# Editing a nanobody against a FeoA-like domain from Oleiphilus

The starting design was a 126-residue nanobody that rested all three CDRs on the strands and neighboring helices of its target, the ferrous iron transporter FeoA-like domain-containing protein from an unclassified Oleiphilus. Every structure here, and every gain or loss in binding, was a computational estimate rather than a measurement.

Target sequence: MTQSLSMDRLSEGQNATITQISGGKSLARKMIGLGLRVGGEVCLLQRRRHGLVLANRGTRIALGDSIARHLKVSPC

Starting nanobody: QVQLQESGGGLVQAGGSLRLSCAASERSIDDYAMGWFRQGPGKEREFAAAIIIFIDETYYADSVKGRFTISRDNDKNTVYLQMNSLKPDDTAVYYCAANPGGFSGGVRRRGDYDYWGQGTQVTVSS

This is the structural model for those sequences.
Amino acid sequence: MTQSLSMDRLSEGQNATITQISGGKSLARKMIGLGLRVGGEVCLLQRRRHGLVLANRGTRIALGDSIARHLKVSPC
Amino acid sequence: QVQLQESGGGLVQAGGSLRLSCAASERSIDDYAMGWFRQGPGKEREFAAAIIIFIDETYYADSVKGRFTISRDNDKNTVYLQMNSLKPDDTAVYYCAANPGGFSGGVRRRGDYDYWGQGTQVTVSS
């Protein structure tokens, strides 16, 4: 059974696949502009108190908590 | 929605200093990026400085680097722009801007920011 998790449930260094982007059309468009899409693979690089940093195809992406909570992932 | 209110503008002689404040309300800015832009007479609004708060990274326009410092007060939900060695060319309306925390590109363009304050006038006399 595949379980979608919030990005903040991953460990640093863990790879995962994006399974869902919530929050409506405006947020989905912002995520696409950042290079994030359902089916894309990401790695959690750093967890911070108020956000996180991930890698997507070698690109460093910084997300604050209000954005990051809209990503669901499935650990690889 | 975050609401932004700038303060600290005024009239100052060349060589002087001012500290601008941008008080944020309705939302914590702990996971935001915050920027300062300025618009001089007859000019377009241009980037001055930015901070990505949750990773504590700062950015400056070349024209202000070494003279301006952006910072944040952890307890007051407020971002500051310390402006030293002011020149008449620094005369402008200064605007605070906010992005709720999503970057893989630059922080230097007006389009990188979703919310704006009303601006505060800084006038530097020669």

Numbering is sequential along each chain, with no antibody scheme applied. In CDR1, Asp30 and Asp31 lay against target His50. In CDR2, Phe54 covered a patch around target Gly51 and Ala62, while Glu57 formed a salt bridge with target Arg60. In CDR3, Asn99 hydrogen-bonded to target Lys30, and Gly101 and Phe103 paired their backbones with target Gly64 and Ala62, respectively.

Each mutant was made by editing the best nanobody so far, called the incumbent.

## CDR2 and its neighbors over the target's strands

The first mutant combined Phe54Thr with Phe103Gln. Phe54 had touched target His50, Gly51, Ala62, Leu63 and Gly64, and Phe103 had its backbone bond to target Ala62. The pair was predicted to impair binding. No reliable pose emerged, so lost aromatic surface was only a possible explanation.

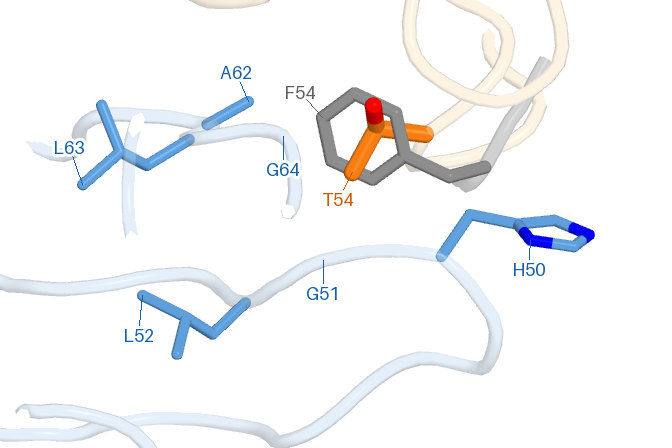
Phe54Thr near target His50, Gly51 and Ala62, with the old side chain gray, the new one orange and target residues blue. Only one of the repeated predictions is pictured each time, with dashes for its possible hydrogen bonds; the description keeps to bonds found in a majority of the models.

Phe54Trp enlarged the ring on that same patch, while Glu57Leu replaced the acid paired with target Arg60. This mutant was predicted to bind more weakly, and its placement was uncertain. Leucine cannot form a salt bridge, but the bulkier ring may also have mattered.

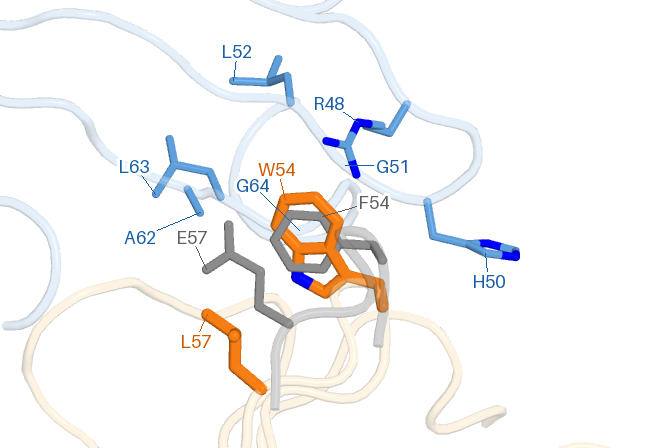
Phe54Trp and Glu57Leu, with target Arg48, His50, Gly51 and Ala62.

Next, Phe54Leu came with Pro100Leu, at a CDR3 proline that only grazed target Lys30, Ser66 and Ile67. The edits were computed to be unfavorable, leaving the starting design as the incumbent. There were no dependable new contacts to show whether the missing ring or a looser loop was responsible.

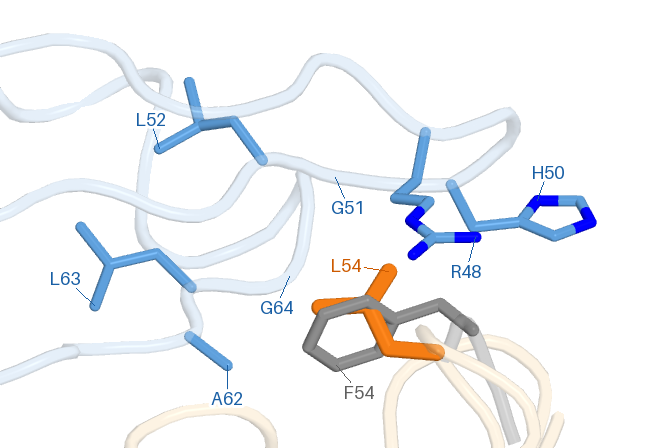
Phe54Leu among target Arg48, His50, Gly51 and Ala62.

Asp31Glu was paired with Ile55Leu. Asp31 had rested on target His50 and Gly64 and hydrogen-bonded to target Asp65 and Ser66, whereas Ile55 scarcely reached target Arg48, Val53, Arg60 and Ala62. The pair was predicted to improve binding, and both edits were kept.

Leu55 now lay against target Arg48 and Val53, with its backbone bonded to that arginine. Glu31 kept the bonds to target Ser66 and packed more broadly, despite approaching the like charge of target Asp65. Nanobody Phe103 also settled against target Ala62. Better surface coverage probably helped, though neither edit was tested alone.

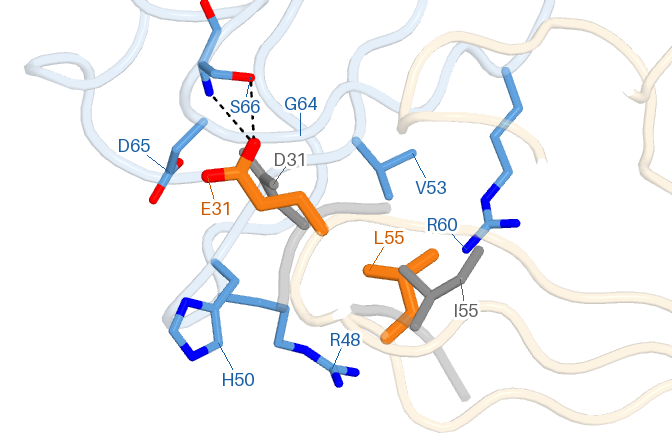
Asp31Glu and Ile55Leu, with target Arg48, His50, Val53, Asp65 and Ser66.

Phe54Asn and Phe103Trp then changed the ring over target Gly51 and the residue that both touched and bonded to target Ala62. They were expected to hurt binding badly. The complex could not be modelled with confidence. A short amide may have underfilled one site, or tryptophan crowded the other.

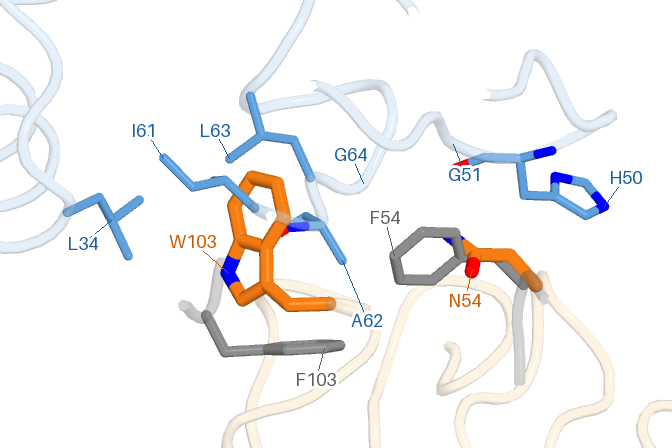
Phe54Asn and Phe103Trp laid onto the earlier pose, with target Leu34, His50, Ile61 and Ala62.

Phe54Gln put a longer amide on the same patch, and Asn99Asp added a charge at a position with no stable target contact in the incumbent. This mutant was predicted to bind more tightly and became the incumbent.

The pose shifted. Asp99 formed a salt bridge with target Lys30, and Gln54 touched target Gly51 and Ala62 while its backbone bonded to target Arg48. Nanobody Ser28 reached target His50, and Leu55 gained target Arg60 and Ala62. Glu31 lost its packing against target Asp65 and Ser66, along with the close approach of like charges. Better charge pairing was a plausible reason, but the glutamine's share could not be separated.

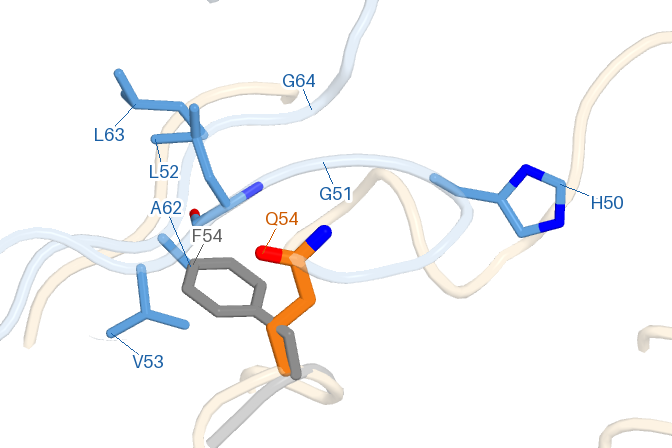
Phe54Gln with the old binder laid onto the new pose, near target His50, Gly51 and Ala62.

## The charged rim and the CDR3 loop

Arg27Lys altered a residue that brushed target Asp65 and Ser66, and Glu57Arg reversed the charge paired with target Arg60. Together they were predicted to impair binding severely. No trustworthy pose was found, but replacing a salt bridge with two facing arginines was the likelier cause.

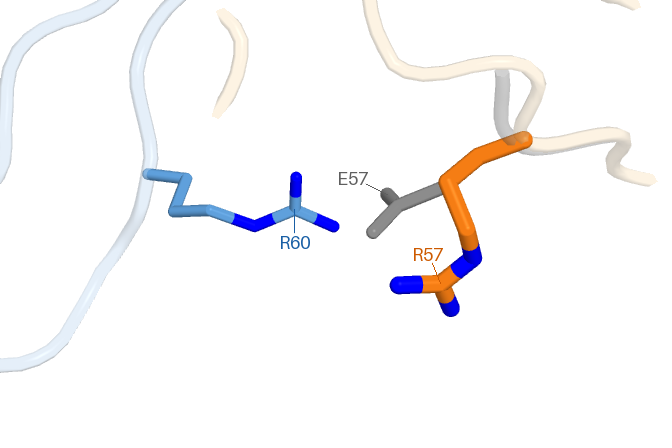
Glu57Arg laid onto the earlier pose beside target Arg60.

Glu31Asp shortened the acid lying on target His50 and Gly64. Its companion, Phe103Tyr, added a hydroxyl to a ring that by now sat against target Gly33, Leu34, Thr59 and Ile61. The combination was computed to be strongly unfavorable and gave no clear placement. The hydroxyl may have suited that largely nonpolar patch poorly, or the shorter acid lacked reach.

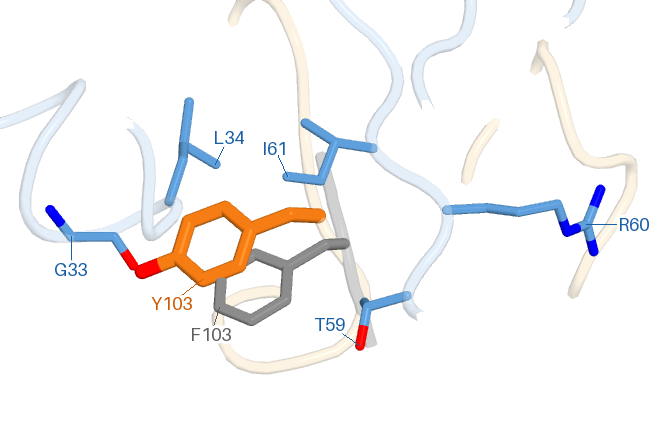
Phe103Tyr laid onto the earlier pose, with target Gly33, Leu34, Thr59 and Ile61.

Asp99Ser removed the charge facing target Lys30, while Gly102Tyr added a ring where the backbone paired with target Ala62. This mutant was predicted to bind far more weakly. Ser99 still hydrogen-bonded to the lysine, and Tyr102 kept the backbone bond and touched the alanine. However, Leu55 lost target Arg60 and Pro100 lost target Lys30. Those losses and the missing salt bridge probably outweighed the additions.

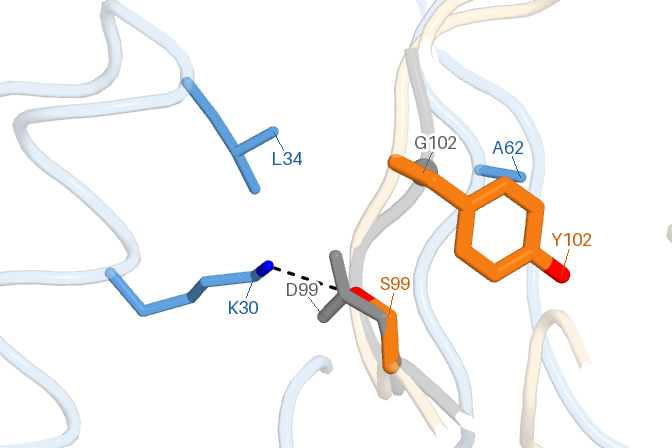
Gly102Tyr and Asp99Ser, with target Lys30, Leu34 and Ala62.

## CDR1 at target His50, CDR3 along the strand edge

Asp30Glu lengthened an acid resting on target His50, and Asp112Asn neutralized a residue whose backbone bonded to target Lys30. The edits were expected to help binding, and both were carried forward. Glu30 kept its packing and added a hydrogen bond to the histidine, while Asn112 retained the backbone bond. The contacts pointed to glutamate's extra reach, though the lower charge could also have contributed.

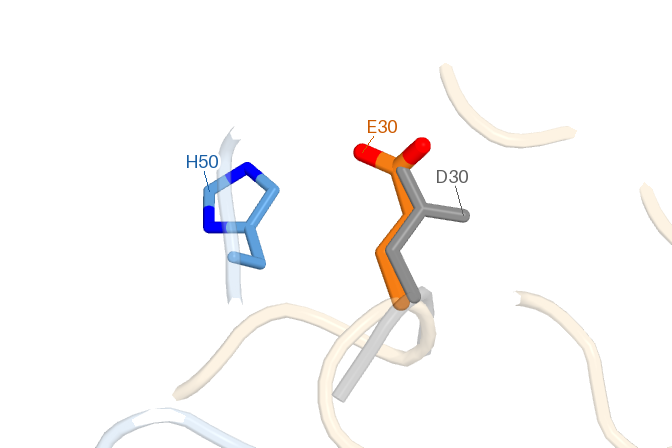
Asp30Glu beside target His50.

Glu31Gly came with Pro100Ile. Glu31 had touched target His50 and bonded to the backbone of target Ser66. Pro100 had lain against target Lys30 and Ile67, its backbone paired with target Gly64. The pair was predicted to impair binding greatly, with no convincing pose. Losing a contacting side chain in one loop and proline's constraint in another may have loosened both.

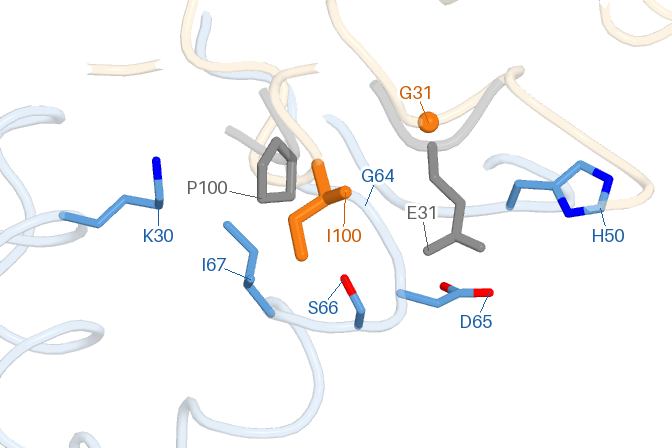
Pro100Ile and Glu31Gly laid onto the earlier pose, with target Lys30, His50, Ser66 and Ile67.

Glu30Ser shortened the hydrogen-bond partner of target His50, and Gly102Gln replaced the glycine paired with target Ala62. The result was computed to be highly unfavorable. The new contacts could not be established, but serine may have fallen short, and the loop may have needed glycine's small size or backbone freedom.

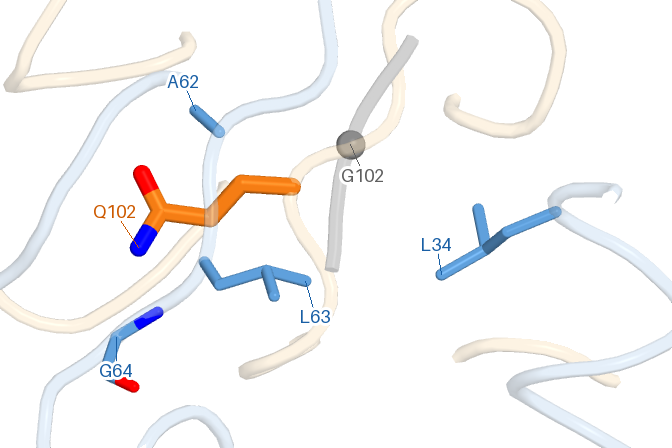
Gly102Gln near target Leu34, Ala62, Leu63 and Gly64.

Ser28Asn and Pro100Asn changed a residue touching target His50 and the proline against target Lys30 and Ile67. This mutant was predicted to bind much more weakly. Asn28 still touched the histidine. Asn100 lost the lysine but kept target Gly64 and Ile67 and bonded to target Ser66, while nanobody Glu31 and Gln54 gained hydrogen bonds too. The contacts did not readily explain the drop, which may have reflected lost proline rigidity.

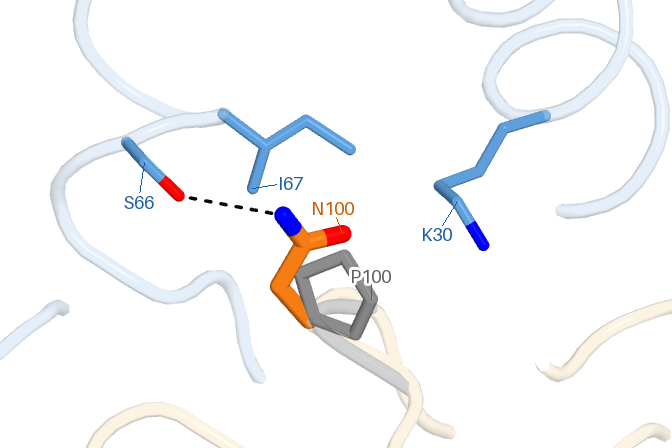
Pro100Asn with target Lys30, Ser66 and Ile67.

Gly101Ala and Gly102Val added side chains to adjacent glycines. The first had skimmed target Leu34, Ala62, Leu63 and Ile67, and the second held the backbone bond to target Ala62. The edits were expected to hurt binding substantially. Ala101 reached target Lys30 and Ile67, but Val102 lost the backbone bond, and nanobody Gln54 and Leu55 also lost contacts. The added bulk probably kept the loop from seating closely.

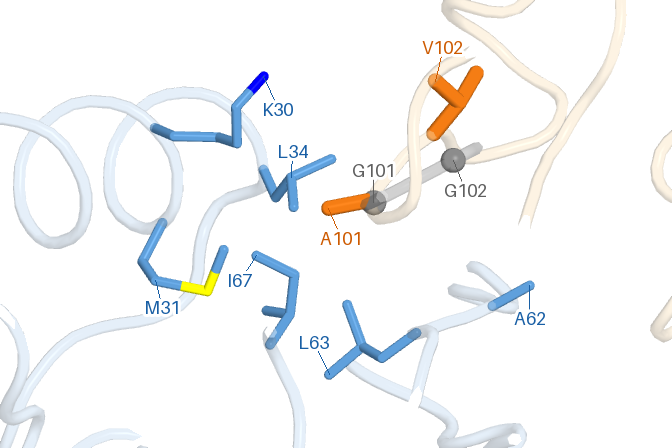
Gly101Ala and Gly102Val, with target Lys30, Leu34, Ala62 and Ile67.

## The patches on either side of target Ala62

Arg27Leu removed a positive charge near target Arg69. Gln54Trp replaced a residue that touched target Gly51 and Ala62 and hydrogen-bonded with target Arg48 and the backbone of target Leu52. The pair was predicted to impair binding sharply.

Leu27 made no lasting contact. Trp54 spread widely over the strands but lacked the glutamine's hydrogen bonds, while Ser28 lost target His50 and Leu55 lost target Arg60 and Ala62. The large ring seemed to gain its contacts at the expense of other residues.

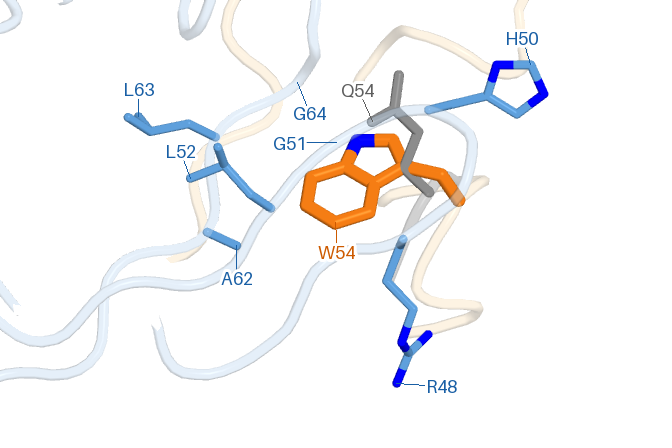
Gln54Trp with the old binder laid onto the new pose, among target Arg48, His50, Leu52 and Ala62.

Ile52Arg put a charge on a nanobody position that hardly met target Ala62, and Phe103Met replaced the ring against target Leu34, Thr59 and Ile61. This mutant was predicted to bind far more weakly and could not be placed reliably. Arginine may have been hard to accommodate, or flexible methionine a poor substitute for a flat ring.

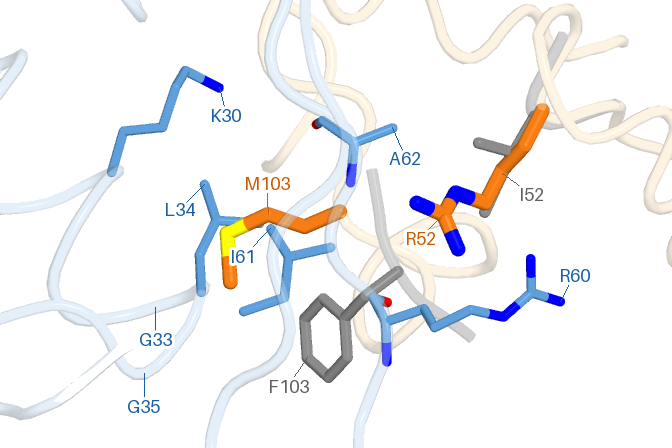
Phe103Met and Ile52Arg laid onto the earlier pose, with target Leu34, Arg60, Ile61 and Ala62.

Gly101Asn enlarged the glycine lightly touching target Leu34 and Ile67, while Phe103Lys replaced that same ring with a charged chain. The edits were computed to be very unfavorable, and no credible pose resulted. Polar groups probably fitted this nonpolar surface badly.

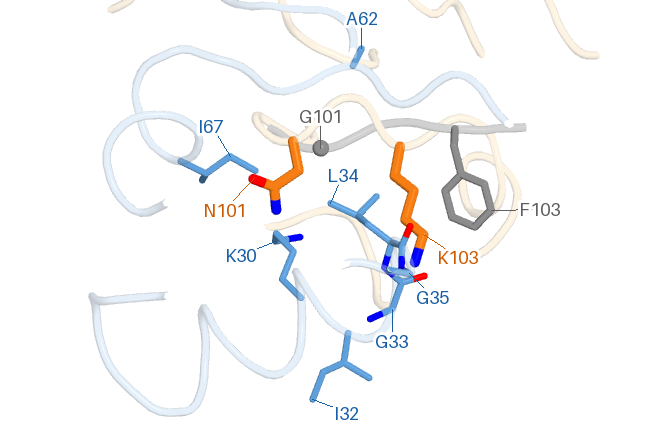
Phe103Lys and Gly101Asn laid onto the earlier pose, with target Lys30, Gly33, Leu34 and Ile67.

## The whole interface and what the target wants

The best design carried Asp30Glu, Asp31Glu, Phe54Gln, Ile55Leu, Asn99Asp and Asp112Asn. It was predicted to bind far more tightly than the start, with a confidently modelled interface.

Final nanobody: QVQLQESGGGLVQAGGSLRLSCAASERSIEEYAMGWFRQGPGKEREFAAAIIIQLDETYYADSVKGRFTISRDNDKNTVYLQMNSLKPDDTAVYYCAADPGGFSGGVRRRGNYDYWGQGTQVTVSS

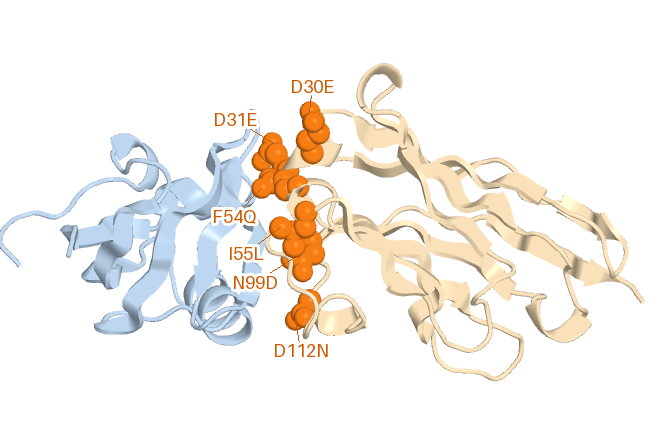
The final complex, with the target pale blue, the binder pale orange and side chains that differ from the start as orange spheres.

Because edits always came in pairs, preferences at single positions remained inferences. The predictions favored a compact CDR3 pairing its backbone with target Ala62 and Gly64. That meant proline at nanobody position 100, glycines at 101 and 102, and phenylalanine at 103 against target Leu34, Thr59 and Ile61.

Around this core they favored acids facing the target's basic residues: Glu57 for target Arg60, and Asp99 for target Lys30, which also formed a salt bridge with the unedited nanobody Asp114. Glutamates at positions 30 and 31 suited the region around target His50 and Ser66. In CDR2, they favored a slender, hydrogen-bonding glutamine at 54 and a leucine at 55 covering target Val53, Arg60 and Ala62.

The predictions went against mutants that enlarged Gly101 or Gly102, replaced Pro100 or Phe103, removed the acid at 57 or 99, or put tryptophan at 54. Extra contacts at an edited residue were a poor guide when the rest of the interface lost its fit.